The target is a bacterial GTP pyrophosphokinase, (p)ppGpp synthetase II, and the sequence used here may cover only one domain. Its site is a largely helical surface, rich in acidic residues, and the binder is an antibody Fv.

Target sequence: MYLFDSLKEVATQYLPESQIEALRQAYLIARDAHEGQTRSSGEPYIIHPIAVARILAEMRLDYETLMAALLHDVIEDTEVTKEDLDSRFGSTVAELVDGVSKLDKLKFRDRKEAQAENFRKMIMPWPMISA

Starting design: VH: EVQLVESGGGLVQPGGSLRLSCAASGYFLKTLLIHWVRQAPGKGLEWVGMISLNNGRTRFNPNFKDRFTISADTSKNTAYLQMNSLRAEDTAVYYCATDDLIIGILDYWGQGTLVTVSS VL: DIQMTQSPSSLSASVGDRVTITCKSSQSIISSKTGKNRLAWYQQKPGKAPKLLIYWALSLLSGVPSRFSGSGSGTDFTLTISSLQPEDFATYYCQQSYSDPWTFGQGTKVEIK

This is the structural model for those sequences.
């Protein structure tokens, strides 16, 4: 629960309480999906989805994007399908999780920034720089 | 907290029909996947099926799909079990319960509603 | 359908006894993707809905007393109560979620001797 607090701290600055509650429920599900899993460094695996979501929250992205960041490895790492995610979280979250899973197979020394960038690219409807 | 309240049980004659309701409240994401499980008096538990209150997708125990249907009214946060062509062996307490998604468990349960099929 | 067979169907025990309940599935219920056994144990008291105790065969739900433990893998599973307490007299069910339809064992009733 306290691991979620680092994300909540940023998200409460711009999201209503109902959306913070949705994020917390998504965090609990993601945590359970990674129960007993650790990174090669020995940390609980859930720390990385939280770090990705916090980066996106600093950019003030919507709560569905933050939920998708919390859940982004669930299709890869568990029995959960895109259809199951759609059933539980709706099509927006399911499409985002599925899309990120297909986009980035590259390994970086700091995966959290790469994963946040992939989410950012997926939700930006048009490059503002070209305008 | 999550609360599930079943209703609609009662006495019905063989061949009759009955619709059960499962009204859900509390954490909205936890209440979006609703299962129906029944238990005949003095017997074990039997999974009937499930529905997403989010998109209407169902999964069903094949033993029931010719006589029972599962539906939902998302505006009321309510799942329904429509039971047709009822038989004496359908006498049971009918529970609804929430799915945790990841683990494959039923984590929150209602108190059940009794259906008695008898002439 | 995956059949879940529990034994014994009932037992009588005294407070402080060690109780062992077995559950056998008609096929392996290990997920090839996660390596987890898709097996849960529930406790049910008369007139009440079932209550989850153990998931993935081995994992104790938070808030469940440590006298409860699960063991086994594949097709053969065991629920153990190390020192039976008065509140443990109930019926216990195993359940698989490996494939639809989800199925339960027929139950084991633990009665006071």

The site spans helical residues from E21 to H34, the loop residue E35, and the stretch from V74 to G90, which includes a loop around E79. Antibody residues are marked VH or VL and numbered sequentially along each chain; unmarked residues belong to the target. All structures and outcomes are computed rather than measured, so real binding may differ. Each design modifies the baseline, the best design so far.

The first design is VH Y27E+L29A with VL S31Q+T34S. VH Y27 lies against E21 and Q25, VH L29 against A22, Q25 and F89, and both VL residues hydrogen-bond to E79. Predicted affinity falls sharply. The antibody cannot be placed reliably, so no single mutation can be blamed.

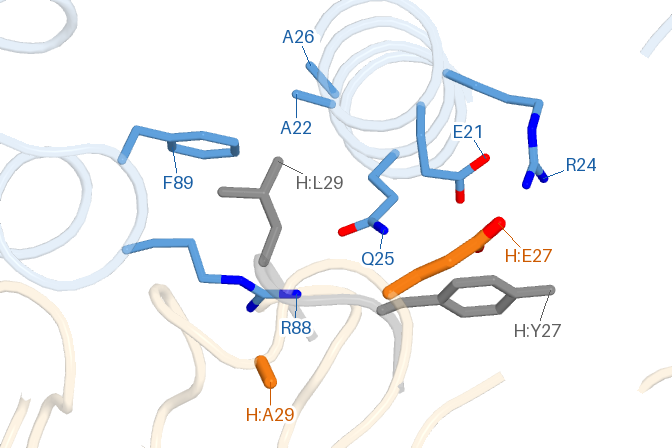
VH Y27E+L29A is overlaid on the baseline pose near E21, Q25 and F89, with old side chains gray, new ones orange and target residues blue. Here and below, any dashes link polar atoms that lie close in one sampled model; the text goes by what most predictions agree on, which may be fewer bonds.

The next design combines VH Y27Q+S52N with VL R38K+Y55Q. Besides the VH Y27 contacts, this involves the hydrogen bond from VH S52 to the S87 backbone, the VL R38 salt bridge to E79, and the VL Y55 hydrogen bond to E35. The result is a large predicted loss, with no dependable structure to separate the causes.

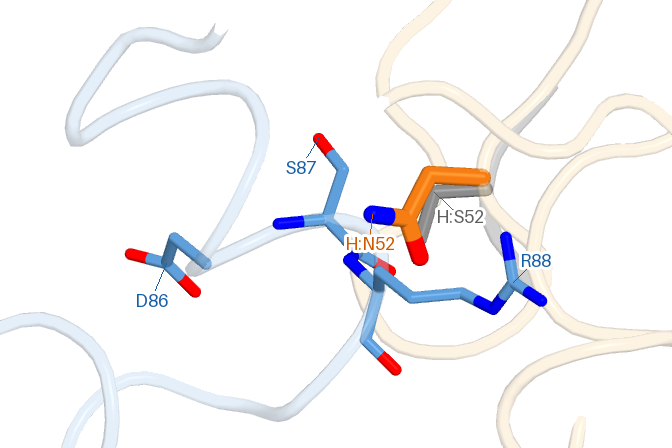
VH S52N is overlaid on the baseline pose beside D86, S87 and R88.

VL Y55D alone replaces the framework tyrosine that rests on E35 and hydrogen-bonds to it. This design is predicted to bind far worse. Its geometry is uncertain, but aspartate probably gives up the ring's packing while setting a negative charge beside a glutamate.

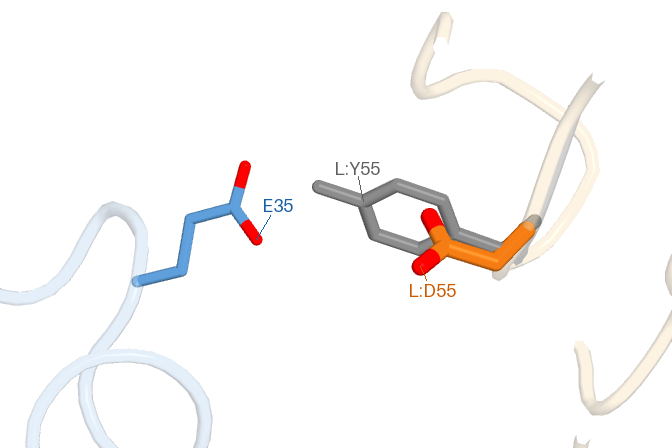
VL Y55D is overlaid on the baseline pose beside E35.

VH L29V shortens the leucine that touches A22, Q25 and F89. Predicted affinity is essentially unchanged, and the starting design remains the baseline. The valine makes no lasting contact, and backbone hydrogen bonds from VH K30 and VH D99 disappear. However, VH F28 now meets Q25 and VH T31 bonds to R88, suggesting that neighbors in the loop compensate.

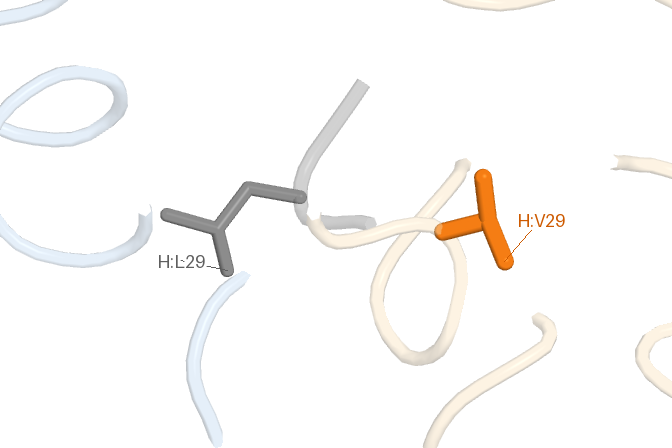
VH L29V is shown with the earlier binder overlaid on the new pose.

VH Y27G+K30D removes the ring beside E21 and Q25 and reverses the charge of a lysine that sits near R88 and bonds to Q25 through its backbone. A large predicted loss follows, with no trustworthy placement. Lost packing or a more flexible loop may outweigh any relief of repulsion with R88.

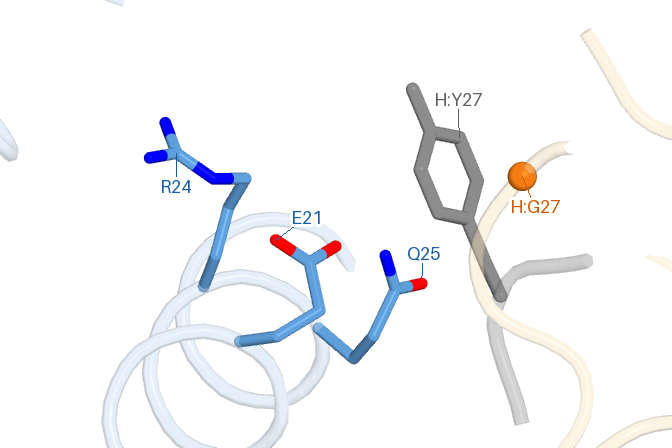
VH Y27G is shown with E21, R24 and Q25.

VH I102F enlarges a CDR-H3 residue nestled against I29 and A33. Predicted affinity falls steeply. The new contacts cannot be established, but this small hydrophobic patch plausibly lacks room for a rigid aromatic ring.

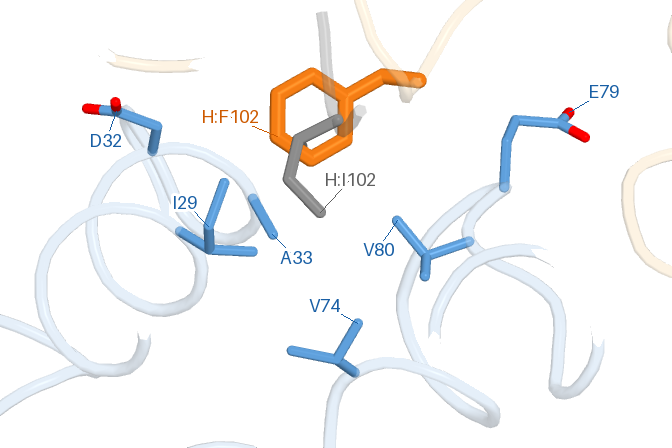
VH I102F is shown among I29, A33, V74 and V80.

Another design joins VH L32R+D99L+D100E to VL R38T. VH L32 and VH D100 only graze the target around R88, whereas the VH D99 backbone bonds to R88 and VL R38 pairs with E79. It is predicted to bind much worse. Several charges change together, and the unsettled structure leaves the cause open.

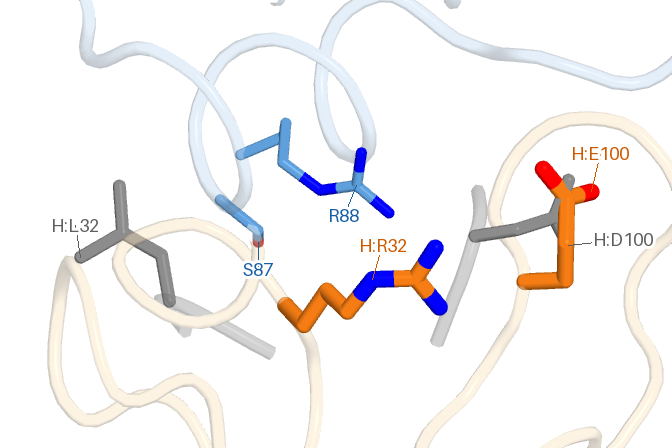
VH L32R+D100E is shown with S87 and R88.

VH L29V returns with VL R38L, altering the leucine beside Q25 and the arginine paired with E79. Predicted affinity falls, and the binding geometry is unclear. Since VH L29V alone is neutral, removal of the salt bridge is the likelier cause.

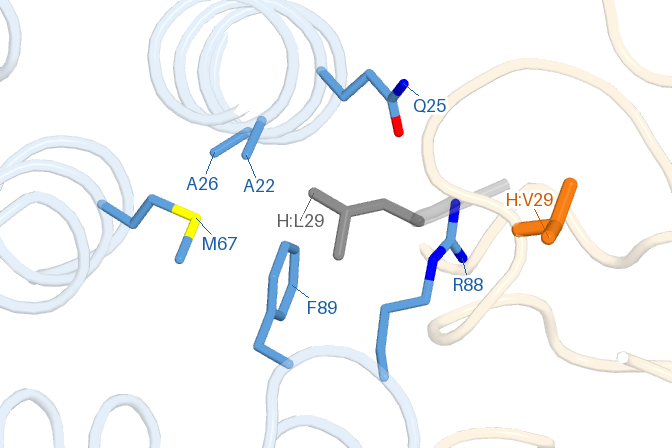
VH L29V is overlaid on the baseline pose near A22, Q25 and F89.

VH I103R replaces a CDR-H3 isoleucine that leans on D32. This brings a predicted gain and becomes the baseline. Arginine keeps that contact and adds salt bridges to D32 and E35, although VH L29 loses several interactions. Its long aliphatic stem and charged tip probably suit this acidic patch better than a purely nonpolar side chain.

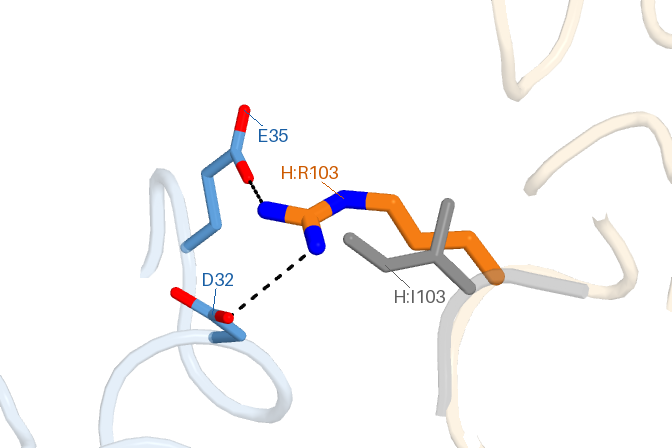
VH I103R is shown with D32 and E35.

On this baseline, VH Y27S+R57Y changes the tyrosine against E21 and an arginine that now only brushes E83 and S87. The predicted loss is large. No reliable complex emerges, so the missing ring and the missing positive charge both remain possible explanations.

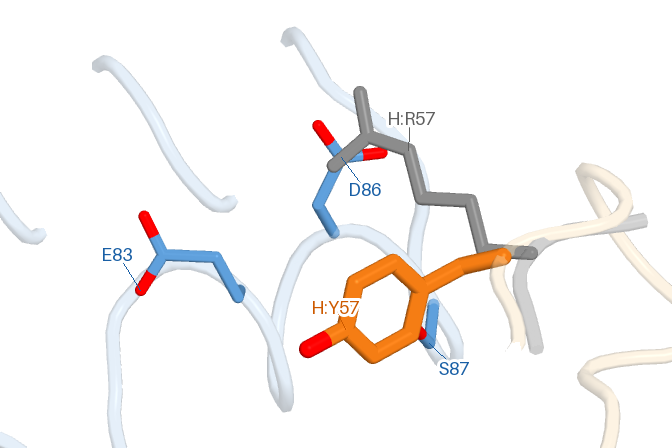
VH R57Y is shown with E83, D86 and S87.

VH N54S+R57Y pairs the same arginine replacement with a change to an asparagine lightly touching D86, S87, F89 and G90. Predicted affinity again falls sharply, without a clear pose. The shared VH R57Y is a suspect, but it is not isolated, and such faint contacts do not explain the result.

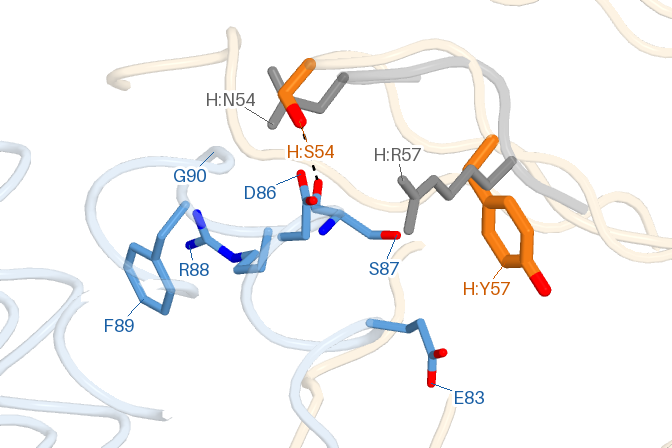
VH N54S+R57Y is shown near E83, D86, S87 and F89.

VH S52T with VL R38K makes conservative changes to the serine bonded to the S87 backbone and the arginine lying against E79. The design is predicted to bind far worse. Lysine forms a salt bridge with E79, but threonine touches S87 without the hydrogen bond, and VH N55 loses its bond to D86. The added methyl group may disturb the close fit of CDR-H2, though the lysine could also contribute.

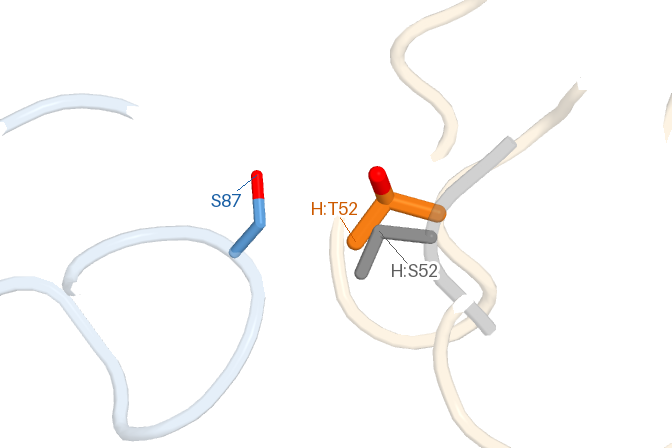
VH S52T is shown with S87.

VH S52R changes only that serine at S87. The outcome is a large predicted loss, despite new salt bridges to E83 and D84. The bond to the S87 backbone disappears, as do VH L33 packing and the VH N55 bond to D86. Complementary charge apparently cannot make up for bulk where a small side chain fits closely.

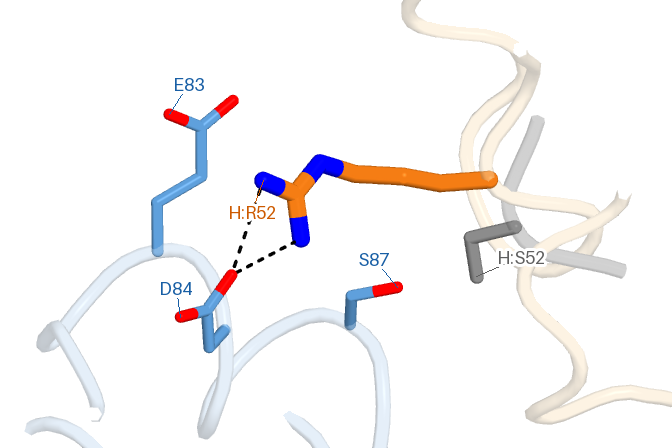
VH S52R is shown with E83, D84 and S87.

VH N54R with VL K36R alters two marginal contacts, the asparagine near D86 to G90 and a lysine near E35. Predicted affinity rises, and both mutations join VH I103R in the baseline. VH R54 lies along S87, F89 and G90 and bonds to the F89 backbone. VL R36 bonds to the backbones of A33 and E35 and forms a salt bridge with E79, as VL R38 does once more. Arginine's reach and hydrogen-bonding capacity probably help, although the two contributions cannot be separated.

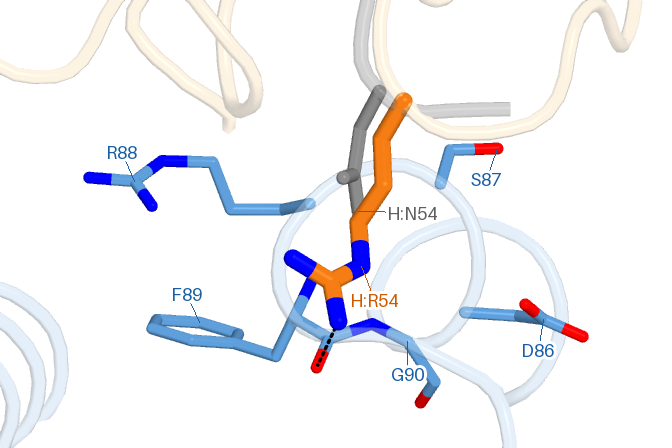
VH N54R is shown with S87, F89 and G90.

VH S52T+N55K with VL T34V+Y55F replaces residues that hydrogen-bond to S87, D86, E79 and E35, respectively. Predicted affinity falls a long way. VH K55 pairs with D86 and VL V34 bonds to E79 through its backbone, but VH T52 and VL F55 retain only packing, and VH R103 loses its salt bridge to E35. The polar contacts lost may matter more than those gained.

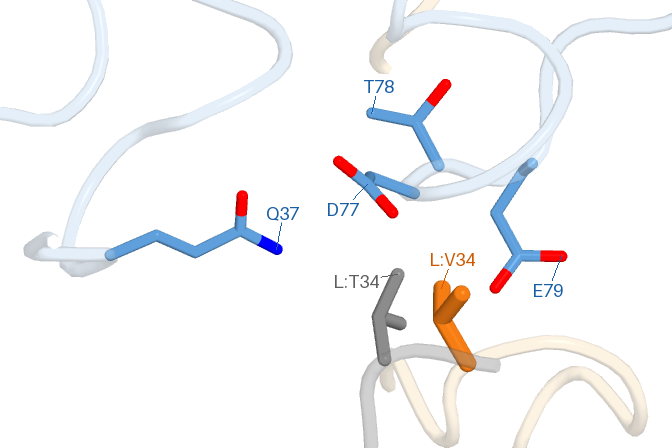
VL T34V is shown with D77, T78 and E79.

VH F28H with VL K33V changes a ring now resting on E21 and Q25 and a lysine bonded to the I75 backbone. This design is predicted to bind worse. Histidine holds no consistent contact, while valine trades the hydrogen bond for packing against D77 and T78. Either change could be responsible.

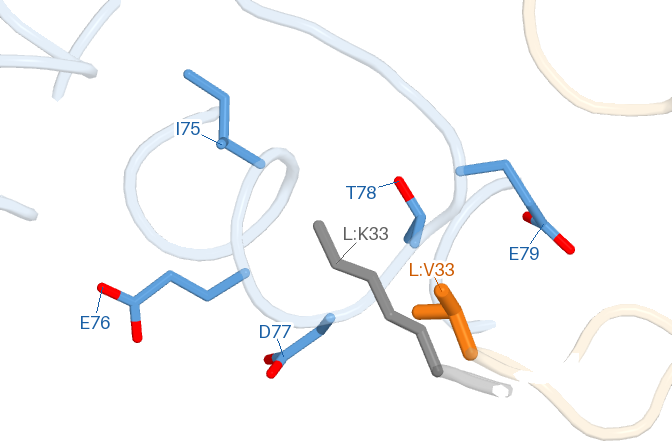
VL K33V is shown with I75, D77 and T78.

VH F28Y+T31S+L33S comes with VL T34S. In the baseline, VH F28 touches E21 and Q25, VH T31 bonds to R88, VH L33 meets S87, and VL T34 contacts T78 and bonds to E79. The design is predicted to bind better and becomes the baseline. VH Y28 settles against A22 and Q25, VH S31 and VH D99 engage R88 through backbone hydrogen bonds, and VH S33 only skims it. VL S34 keeps the E79 bond, while VH N55 switches from D86 to S87. Smaller side chains may let the loops seat better around R88, but no mutation can be credited alone.

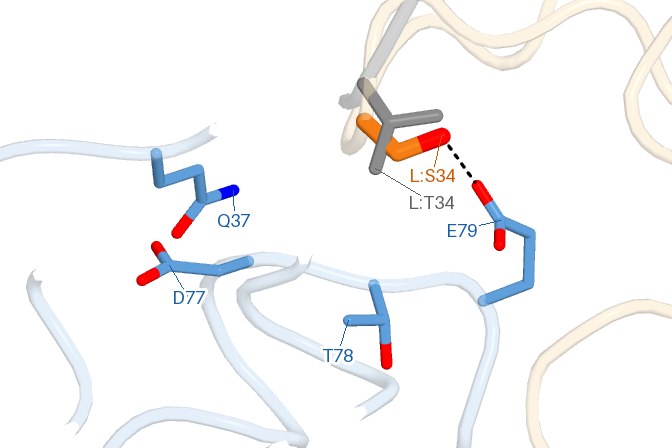
VL T34S is shown with D77, T78 and E79.

This design is the best overall, carrying VH F28Y+T31S+L33S+N54R+I103R and VL T34S+K36R. It is predicted to bind far better than the start, with a confidently modelled interface.

Final design: VH: EVQLVESGGGLVQPGGSLRLSCAASGYYLKSLSIHWVRQAPGKGLEWVGMISLRNGRTRFNPNFKDRFTISADTSKNTAYLQMNSLRAEDTAVYYCATDDLIRGILDYWGQGTLVTVSS VL: DIQMTQSPSSLSASVGDRVTITCKSSQSIISSKSGRNRLAWYQQKPGKAPKLLIYWALSLLSGVPSRFSGSGSGTDFTLTISSLQPEDFATYYCQQSYSDPWTFGQGTKVEIK

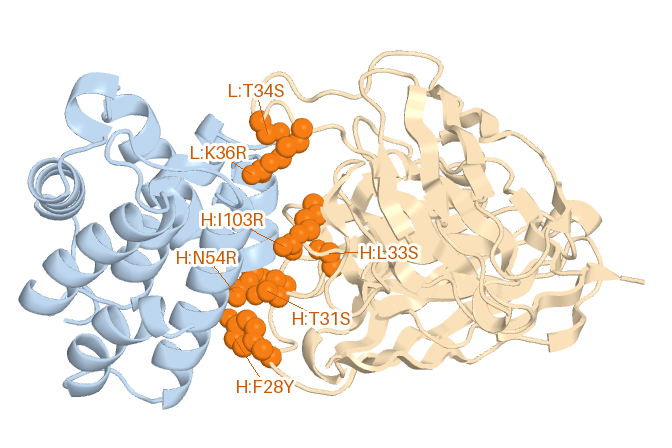
The final complex is shown with the target pale blue, the binder pale orange and the mutated side chains as orange spheres.

The predictions favor positive charge and hydrogen-bond donors facing D32, E35 and E79. Arginine at VH 103 is the clearest case, since its predicted gain comes from a single mutation. Arginines at VL 36 and VL 38, small hydroxyl residues at VL 31 and VL 34, and tyrosine at VL 55 complete this region. Elsewhere, they favor aromatic rings at VH 27 and VH 28 along E21 to Q25, and aliphatic residues at VH 101 and VH 102 against I29. Around S87 and R88, the preferred arrangement has serines at VH 31 and VH 52, with arginines at VH 54 and VH 57 reaching neighboring residues.

The predictions argue against aspartate at VL 55, a bulky ring at VH 102, and enlarging VH S52, even to gain salt bridges. Every design that replaces VH Y27, VH R57 or VL R38 also shows a predicted loss, though always alongside other mutations. Added positive charge appears useful where it fits without displacing the close hydrogen bonds already present.